# Nanobody variants against a Bacillales HTH TetR-type domain-containing protein

Target, an HTH TetR-type domain-containing protein or one domain of it: MSPREDQQSRKQHILEAAAVLFAERGYYKTTTADVARAVGVTQPYVFHFFKSKEELYLAVLEQASKQIYYAFESVEARPEELKESLGLAFAKLLETHRNEILLVMMSYAIPEPAVREFTRQCFDVVYDRLKARFEQAGFPNPGNEASAFIGTGLVISLSESVGLSKLLPWC

Starting nanobody, numbered sequentially rather than by an antibody scheme: QVQLVESGGGLVQAEGSLRLSCLVSGDTFNFFPMGWYRQAPGKQREFVARIFRYIDPEYADSVRGRFTISKDNSKKTLYLQMGSLQPEDTAVYYCRLLSPRDYWGQGTQVTVSS

Structure prediction before any mutation:
């Protein structure tokens, strides 16, 4: 690896470790020292890439939001299959990127202004993109469909977080 | 309202370089991901590069190592530095803002002669 590529690989490892720790311990209980220890680096090294715990957390959320965006954007389905196909894409993400997805789905509970604003923007983008997909597919109330779809995602996230599978609409 | 205006396209020899610019009007420049896409004659529009607020940029495999996406927040300008240009890079290049409402620029032509 070149020095530049090695530095980028280390930044990604910090991001991945942070996602695990934030998901397991929560935002307030997790420290940058904990993340540094998990990766095997010093805390100043973490600060080289992320100037604060808040910035590190926002990077984790942005990575998760990117995964959701790509998963939904890659769905190609007939109108009658669109909701199910989008749901399967989300379920696949929850299987493969559980911690990141749960973090972004529950980020509304973090009262820090920067986190709340970023969370608002993420859901704003997701809502409008889902609405556009449902509108193009000919749904009569695409905004309601987008809201209901997001609501289902929240129920799934709650079910996963507390281990209560009867909340899931397909089980 | 948001408007995206690309510039910096033109004719260049193979192995040459160009820098594309995208000036963004409005207040949302810092908050949302931005990207470059391109469309060659007779082909579908394809992803080139995307830049984020907190995580590292992404590149299409065909341009990785040759192109660099960057932003200047004070000038509200997105850049694409294109190096080692080849004839297959010939296309109209579009700037995109991935906000709730999806904004695209009008495009700038890049032509790479052999």
């Amino acid at each position: 690896m070149s020095p530049r590529e090695d530095q980028q690989s280390r930044k990604q490892h910090i991001l991945e470790a942070a996602a695990v720790l934030f998901a397991e311990r929560g935002y307030y209980k997790t420290t940058t020292a904990d993340v540094a220890r998990a990766v095997g680096v010093t805390q100043p090294y973490v600060f080289h890439f992320f100037k604060s715990k808040e910035e590190l957390y926002l990077a984790v959320l942005e990575q998760a939001s990117k995964q959701i965006y790509y998963a939904f954007e890659s769905v190609e389905a007939r109108p009658e299959e669109l909701k199910e196909s989008l749901g399967l894409a989300f379920a696949k993400l929850l299987e493969t990127h559980r911690n990141e997805i749960l973090l972004v789905m529950m980020s509304y509970a973090i009262p820090e202004p920067a986190v709340r604003e970023f969370t608002r923007q993420c859901f704003d983008v997701v809502y409008d993109r889902l609405k556009a997909r449902f509108e193009q597919a000919g749904f009569p109330n695409p905004g309601n469909e987008a809201s209901a779809f997001i609501g289902t995602g929240l129920v799934i996230s709650l079910s996963e977080s507390v281990g209560l599978s009867k909340l899931l609409p397909w089980c | 309202q948001v408007q995206l205006v690309e510039s910096g396209g033109g004719l260049v020899q193979a192995e040459g370089s160009l820098r594309l610019s995208c000036l963004v009007s409005g207040d949302t420049f810092n908050f949302f991901p931005m990207g470059w896409y391109r469309q060659a004659p007779g082909k579908q529009r394809e992803f080139v590069a995307r830049i984020f607020r907190y995580i590292d940029p992404e590149y299409a495999d065909s341009v990785r190592g040759r192109f660099t996406i960057s932003k200047d927040n004070s000038k509200k300008t997105l850049y694409l530095q294109m190096g080692s240009l080849q004839p297959e890079d010939t296309a109209v290049y579009y700037c995109r803002l991935l906000s709730p409402r999806d904004y695209w620029g009008q495009g700038t032509q890049v032509t790479v002669s052999s």

All structures and outcomes here are predictions from a structural model, plausible but untested by experiment.

## 1. Tyr54Ile and Leu98Val

Following Tyr54Ile in CDR2 and Leu98Val in CDR3, the binder is predicted to bind far less tightly than the starting design, which remains the template. There, Tyr54 lies against target Leu58, Ala59, Glu62 and Phe118, and Leu98 against target Tyr69. The variant cannot be placed reliably, perhaps because shorter, branched side chains cover these surfaces poorly.

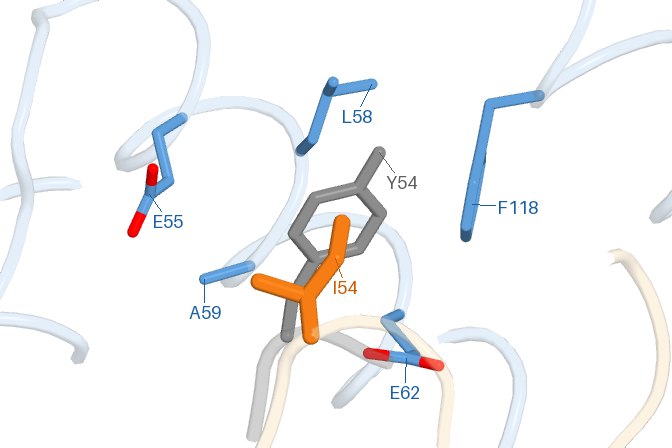
Tyr54Ile with target Leu58, Ala59, Glu62 and Phe118, showing the old side chain in gray, the new in orange and the target's residues in blue. Here and below, any dashes link polar atoms that lie close in one sampled model; the text counts only contacts that most of the models share.

## 2. Phe52Ile and Arg96Ser

As a result of Phe52Ile and Arg96Ser, much predicted affinity is lost. In the template, Phe52 of CDR2 rests on target Glu62 and Lys66, while Arg96 of CDR3 hydrogen-bonds to target Tyr69 and pairs with Glu73. Isoleucine lacks the flat ring and serine the reach and charge, so either could be responsible. No dependable binding mode emerges, and both are dropped.

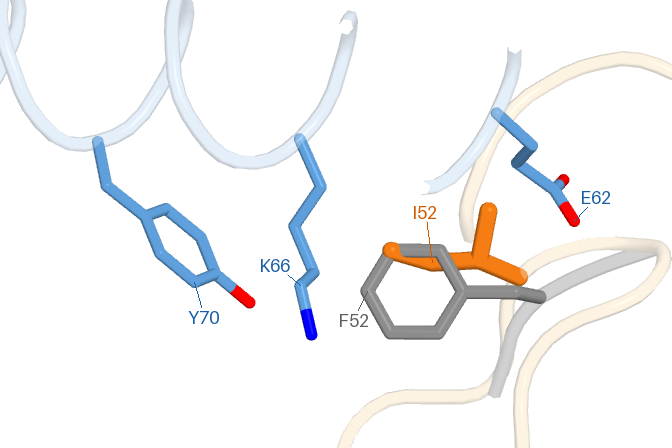
Phe52Ile, laid onto the template's pose, with target Glu62, Lys66 and Tyr70.

## 3. Arg53Gln and Ser99Thr

Arg53Gln in CDR2 and Ser99Thr in CDR3 probably leave the binder binding less tightly, so the template stands. Gln53 keeps the backbone hydrogen bond to target Glu62 but removes a positive charge near that acid. Thr99 only grazes target Arg129, losing the backbone hydrogen bond of Ser99. The salt bridge from binder Arg96 to target Glu73 also disappears.

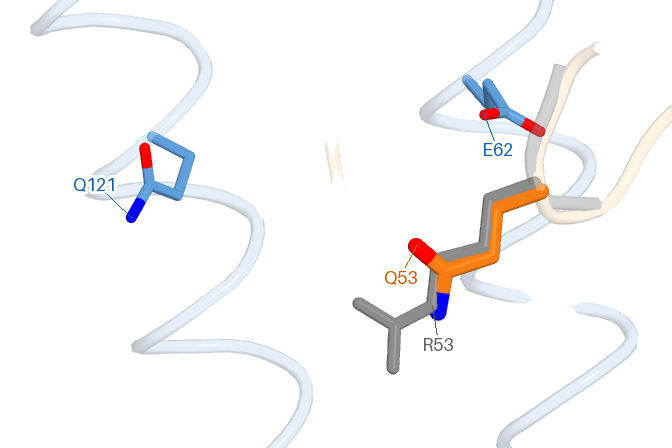
Arg53Gln with target Glu62 and Gln121.

## 4. Arg50Leu and Pro100Ser

The binder is altered by Arg50Leu in CDR2 and Pro100Ser in CDR3. Its predicted grip is thereby tightened, and this variant becomes the template. Pro100 lay against target Asp124, Val125 and Asp128, whereas Ser100 concentrates on Asp128 and adds a hydrogen bond, as suits a hydroxyl facing a carboxylate. Leu50 gives up the arginine's hydrogen bond and most of its contact with target Tyr70. Binder Arg96 again loses target Glu73, so that salt bridge appears dispensable.

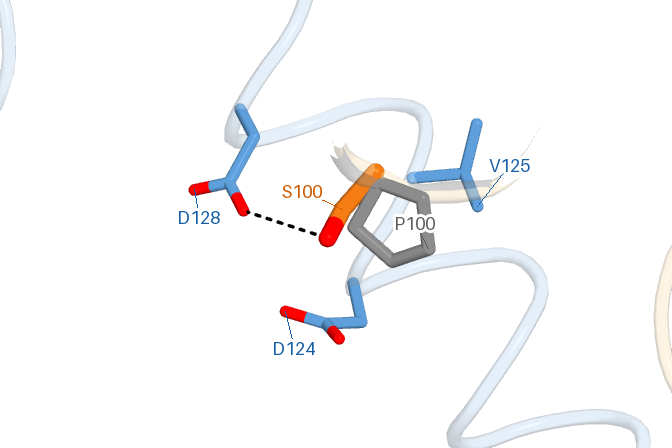
Pro100Ser with target Asp124, Val125 and Asp128.

## 5. Tyr54Ile and Leu98Phe

Once Tyr54Ile and Leu98Phe are made, the binder is expected to grip more loosely than the template, and neither is kept. Ile54 retains target Leu58, Ala59 and the backbone bond to Glu62, but loses the tyrosine's packing against Glu55, Glu62 and Phe118. Phe98 meets target Tyr69 as leucine did. The reduced coverage points to position 54, consistent with variant 1.

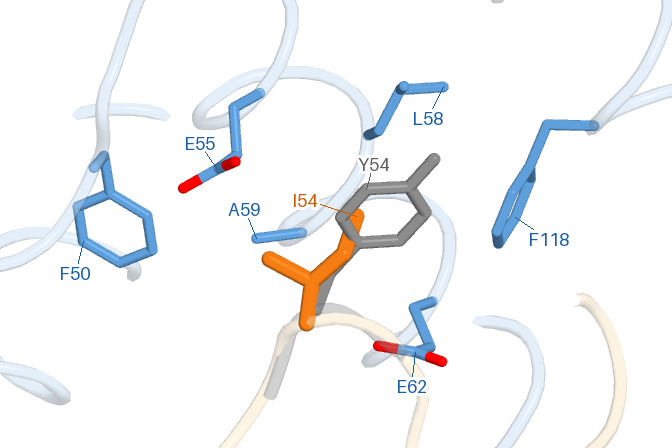
Tyr54Ile with target Glu55, Leu58, Ala59, Glu62 and Phe118.

## 6. Arg53Pro and Ser100Pro

Binding is modelled for Arg53Pro and Ser100Pro, which hurt it severely and are discarded. The variant has no credible docked position. Proline at 100 cannot donate the hydrogen bond to target Asp128, but the starting design tolerated it. Pro53 is the likelier cause, since it lacks an amide hydrogen and constrains the backbone where CDR2 bonds to target Glu62.

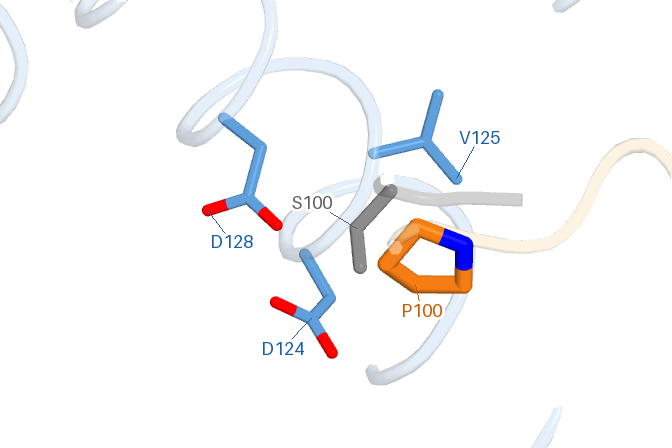
Ser100Pro with target Asp124, Val125 and Asp128.

## 7. Phe32Leu and Ser100Tyr

Following Phe32Leu in CDR1 and Ser100Tyr, the binder is predicted to bind less tightly, leaving the template unchanged. Phe32 pressed against target Gln121, but the smaller leucine only brushes Val125. Tyr100 still contacts target Asp128, without the hydrogen bond, possibly because its hydroxyl sits too far out. Either loss could matter.

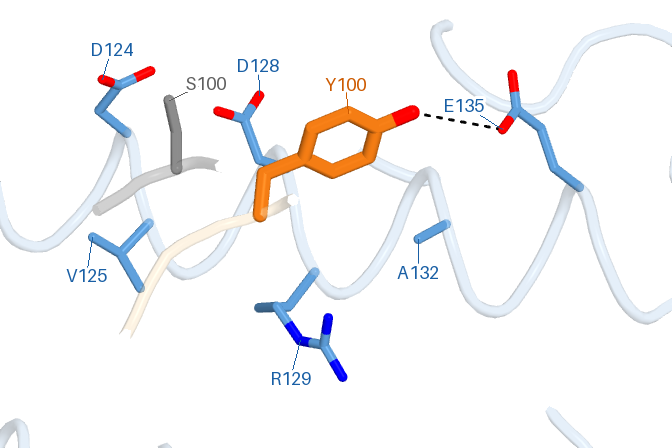
Ser100Tyr with target Asp124, Val125, Asp128 and Arg129.

## 8. Phe31Asn and Leu50Phe

As a result of Phe31Asn in CDR1 and Leu50Phe, predicted affinity is neither gained nor lost, and the template is retained. Asn31 sits more closely against target Gln121 than the phenylalanine did, while position 50 loses its marginal contact with target Tyr70. Binder Leu98 gains contact with target Arg129. These shifts may be minor or may cancel.

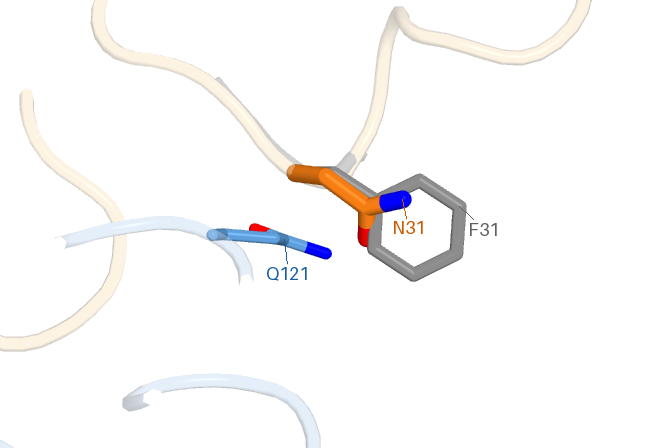
Phe31Asn with target Gln121.

## 9. Pro33Asp and Ser99Thr

Pro33Asp in CDR1 and Ser99Thr probably leave the binder binding more tightly, and both enter the template. Pro33 made no lasting contact, whereas the Asp33 carboxylate hydrogen-bonds to target Tyr70, which binder Glu58 releases. Thr99 trades the backbone bond to target Arg129 for faint contact with Gln121 and Val125.

Binder Phe32 also shifts from target Gln121 to Ser65 and Tyr69, and binder Arg53 reaches target Phe118. Because Thr99 also appeared in the weaker variant 3, Asp33 is the more plausible source of the gain, though it is not tested alone.

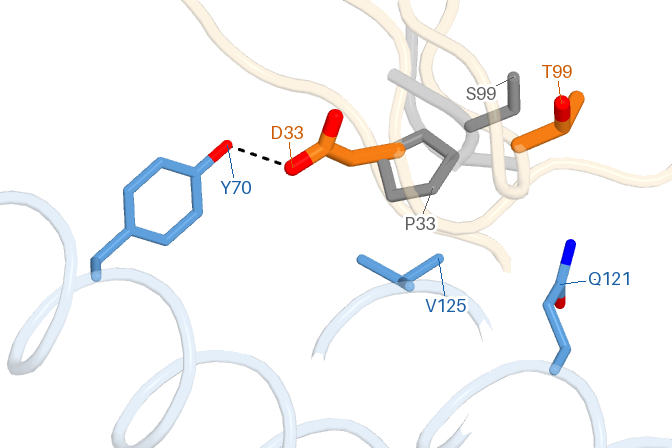
Ser99Thr and Pro33Asp with target Tyr70, Gln121 and Val125.

## 10. Asp33Glu and Arg53Leu

The binder is altered by Asp33Glu and Arg53Leu. Its predicted grip is thereby greatly loosened, and both are dropped. Glu33 keeps the bond to target Tyr70 and adds packing. Leu53 keeps target Glu62 and Phe118, but has no charge and cannot make the side-chain hydrogen bond to Gln121 that Arg53 now forms. Binder Phe32, Tyr54 and Glu58 also lose packing against target Tyr69, Glu55 and Lys66, respectively, suggesting a poorer overall fit.

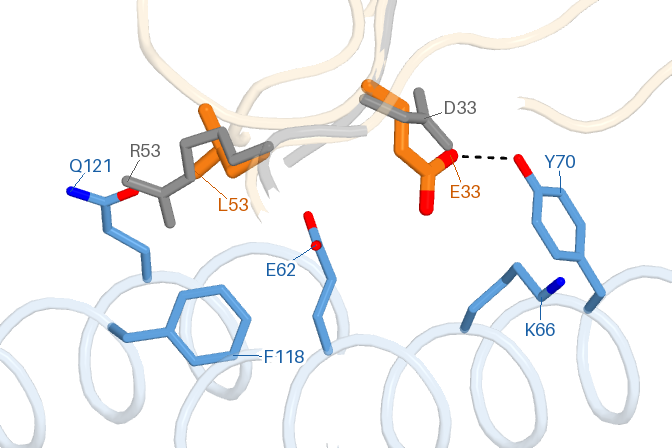
Arg53Leu and Asp33Glu with target Glu62, Lys66, Tyr70, Phe118 and Gln121.

## 11. Arg53Pro and Ser100Pro

Once Arg53Pro and Ser100Pro are made in the current template, the binder is expected to grip far more loosely, and they are again rejected. Here Arg53 engages target Glu62, Phe118 and Gln121, and Ser100 rests on target Asp124. As in variant 6, the complex cannot be modelled with confidence, plausibly because proline distorts CDR2.

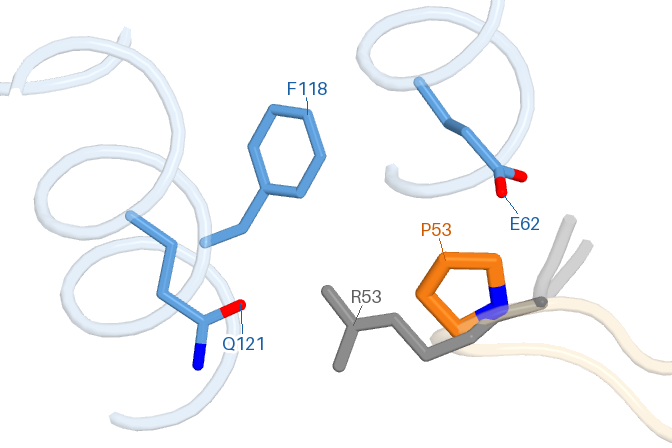
Arg53Pro with target Glu62, Phe118 and Gln121.

## 12. Leu50Trp and Ser100Ile

Binding is modelled for Leu50Trp and Ser100Ile, which hurt it greatly and are not kept. Trp50 loses the leucine's contact with target Tyr70. Ile100 still meets target Asp124, but offers that acid no polar partner. Binder Phe32 leaves target Ser65, Tyr69 and Val125, and binder Asp33 comes close to the like-charged target Glu62. Phenylalanine at 50 appeared tolerable in an earlier template, so the larger indole may be displacing CDR1.

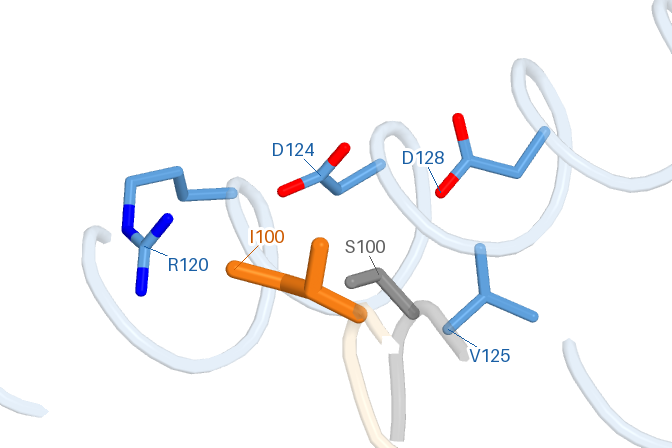
Ser100Ile with target Arg120, Asp124, Val125 and Asp128.

## 13. Phe52His and Arg96Ala

Following Phe52His and Arg96Ala, the binder is predicted to bind far less tightly, with no trustworthy pose, and the template stays. Histidine offers a smaller, more polar ring to target Glu62 and Lys66, and alanine cannot make the arginine's hydrogen bond to target Tyr69. As in variant 2, the two positions change together, so their contributions cannot be separated.

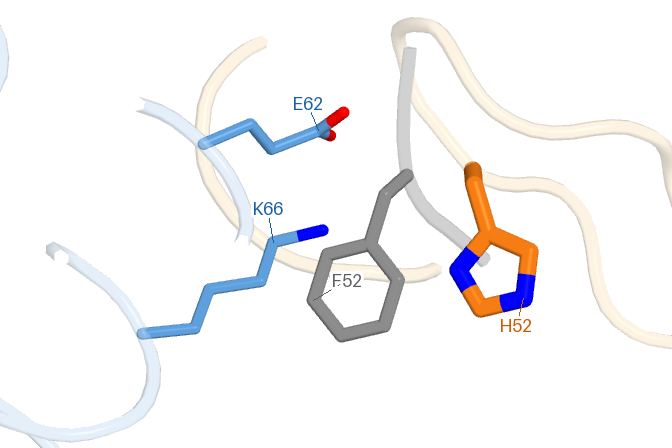
Phe52His with target Glu62 and Lys66.

## 14. Phe31Tyr and Asp33Glu

As a result of Phe31Tyr and Asp33Glu, predicted affinity stays about level, and neither is adopted. Tyr31 turns a glancing contact with target Gln121 into a backbone hydrogen bond, and binder Asn30 and Phe32 also engage that residue. Glu33 bonds to and packs against target Tyr70, but binder Leu50, Tyr54 and Glu58 lose packing against target Tyr70, Glu55 and Lys66, respectively. Unless Tyr31 masks a cost, Glu33 is tolerated, implicating Leu53 in variant 10.

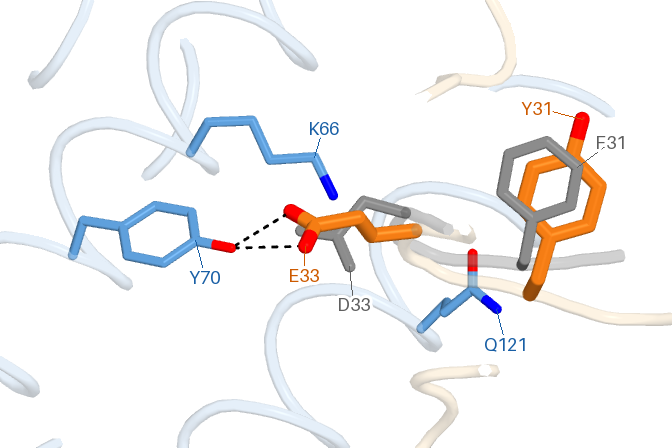
Asp33Glu and Phe31Tyr with target Lys66, Tyr70 and Gln121.

## 15. Arg53Lys and Asp102Gln

Arg53Lys and Asp102Gln probably leave the binder binding more tightly, and both are carried forward. Lys53 preserves the positive charge and the bonds to target Glu62 and Gln121, while giving up Phe118. In CDR3, Asp102 had no stable contact in this template, whereas Gln102 lightly touches target Tyr69 and Glu73. Binder Ser100 regains its bond to target Asp128. Removing a negative charge near Glu73 may help, but neither change is isolated.

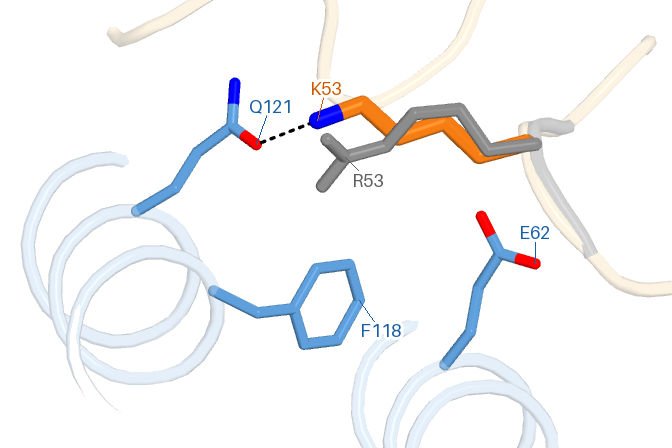
Arg53Lys with target Glu62, Phe118 and Gln121.

## The best design and what the target favors

Variant 15 is the best design, with a confidently modelled interface and far tighter predicted binding than the start. It carries Pro33Asp, Arg50Leu, Arg53Lys, Ser99Thr, Pro100Ser and Asp102Gln.

Final sequence: QVQLVESGGGLVQAEGSLRLSCLVSGDTFNFFDMGWYRQAPGKQREFVALIFKYIDPEYADSVRGRFTISKDNSKKTLYLQMGSLQPEDTAVYYCRLLTSRQYWGQGTQVTVSS

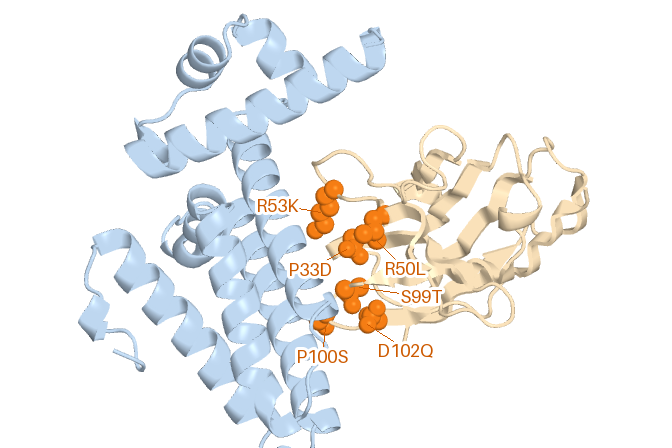
The final complex, with the target pale blue, the binder pale orange and side chains that differ from the start as orange spheres.

The predictions favor an interface centred on CDR2, where the backbone of binder residues 53 to 55 hydrogen-bonds to target Glu62. They favor large aromatics at binder 52, against target Glu62 and Lys66, and at 54, across target Leu58, Ala59 and Phe118. Position 53 does best with a long, positive side chain that can bond to target Gln121. Binder Ile55 adds packing, and Asp56 and Glu58 pair with target Lys11 and Lys66, although these three were never varied.

Around this core, the predictions favor Phe32 and Leu98 against target Tyr69 and Val125, an acid at 33 and Arg96 bonding to target Tyr70, and a small hydroxyl at 100 for target Asp128. Leucine suits 50, a neutral polar residue suits 102, and position 31 appears permissive.

With the caution that every change was tested in a pair, the predictions argue against proline or other uncharged residues at 53, smaller side chains at 32, 52, 54 or 96, tryptophan at 50, and bulky residues at 100.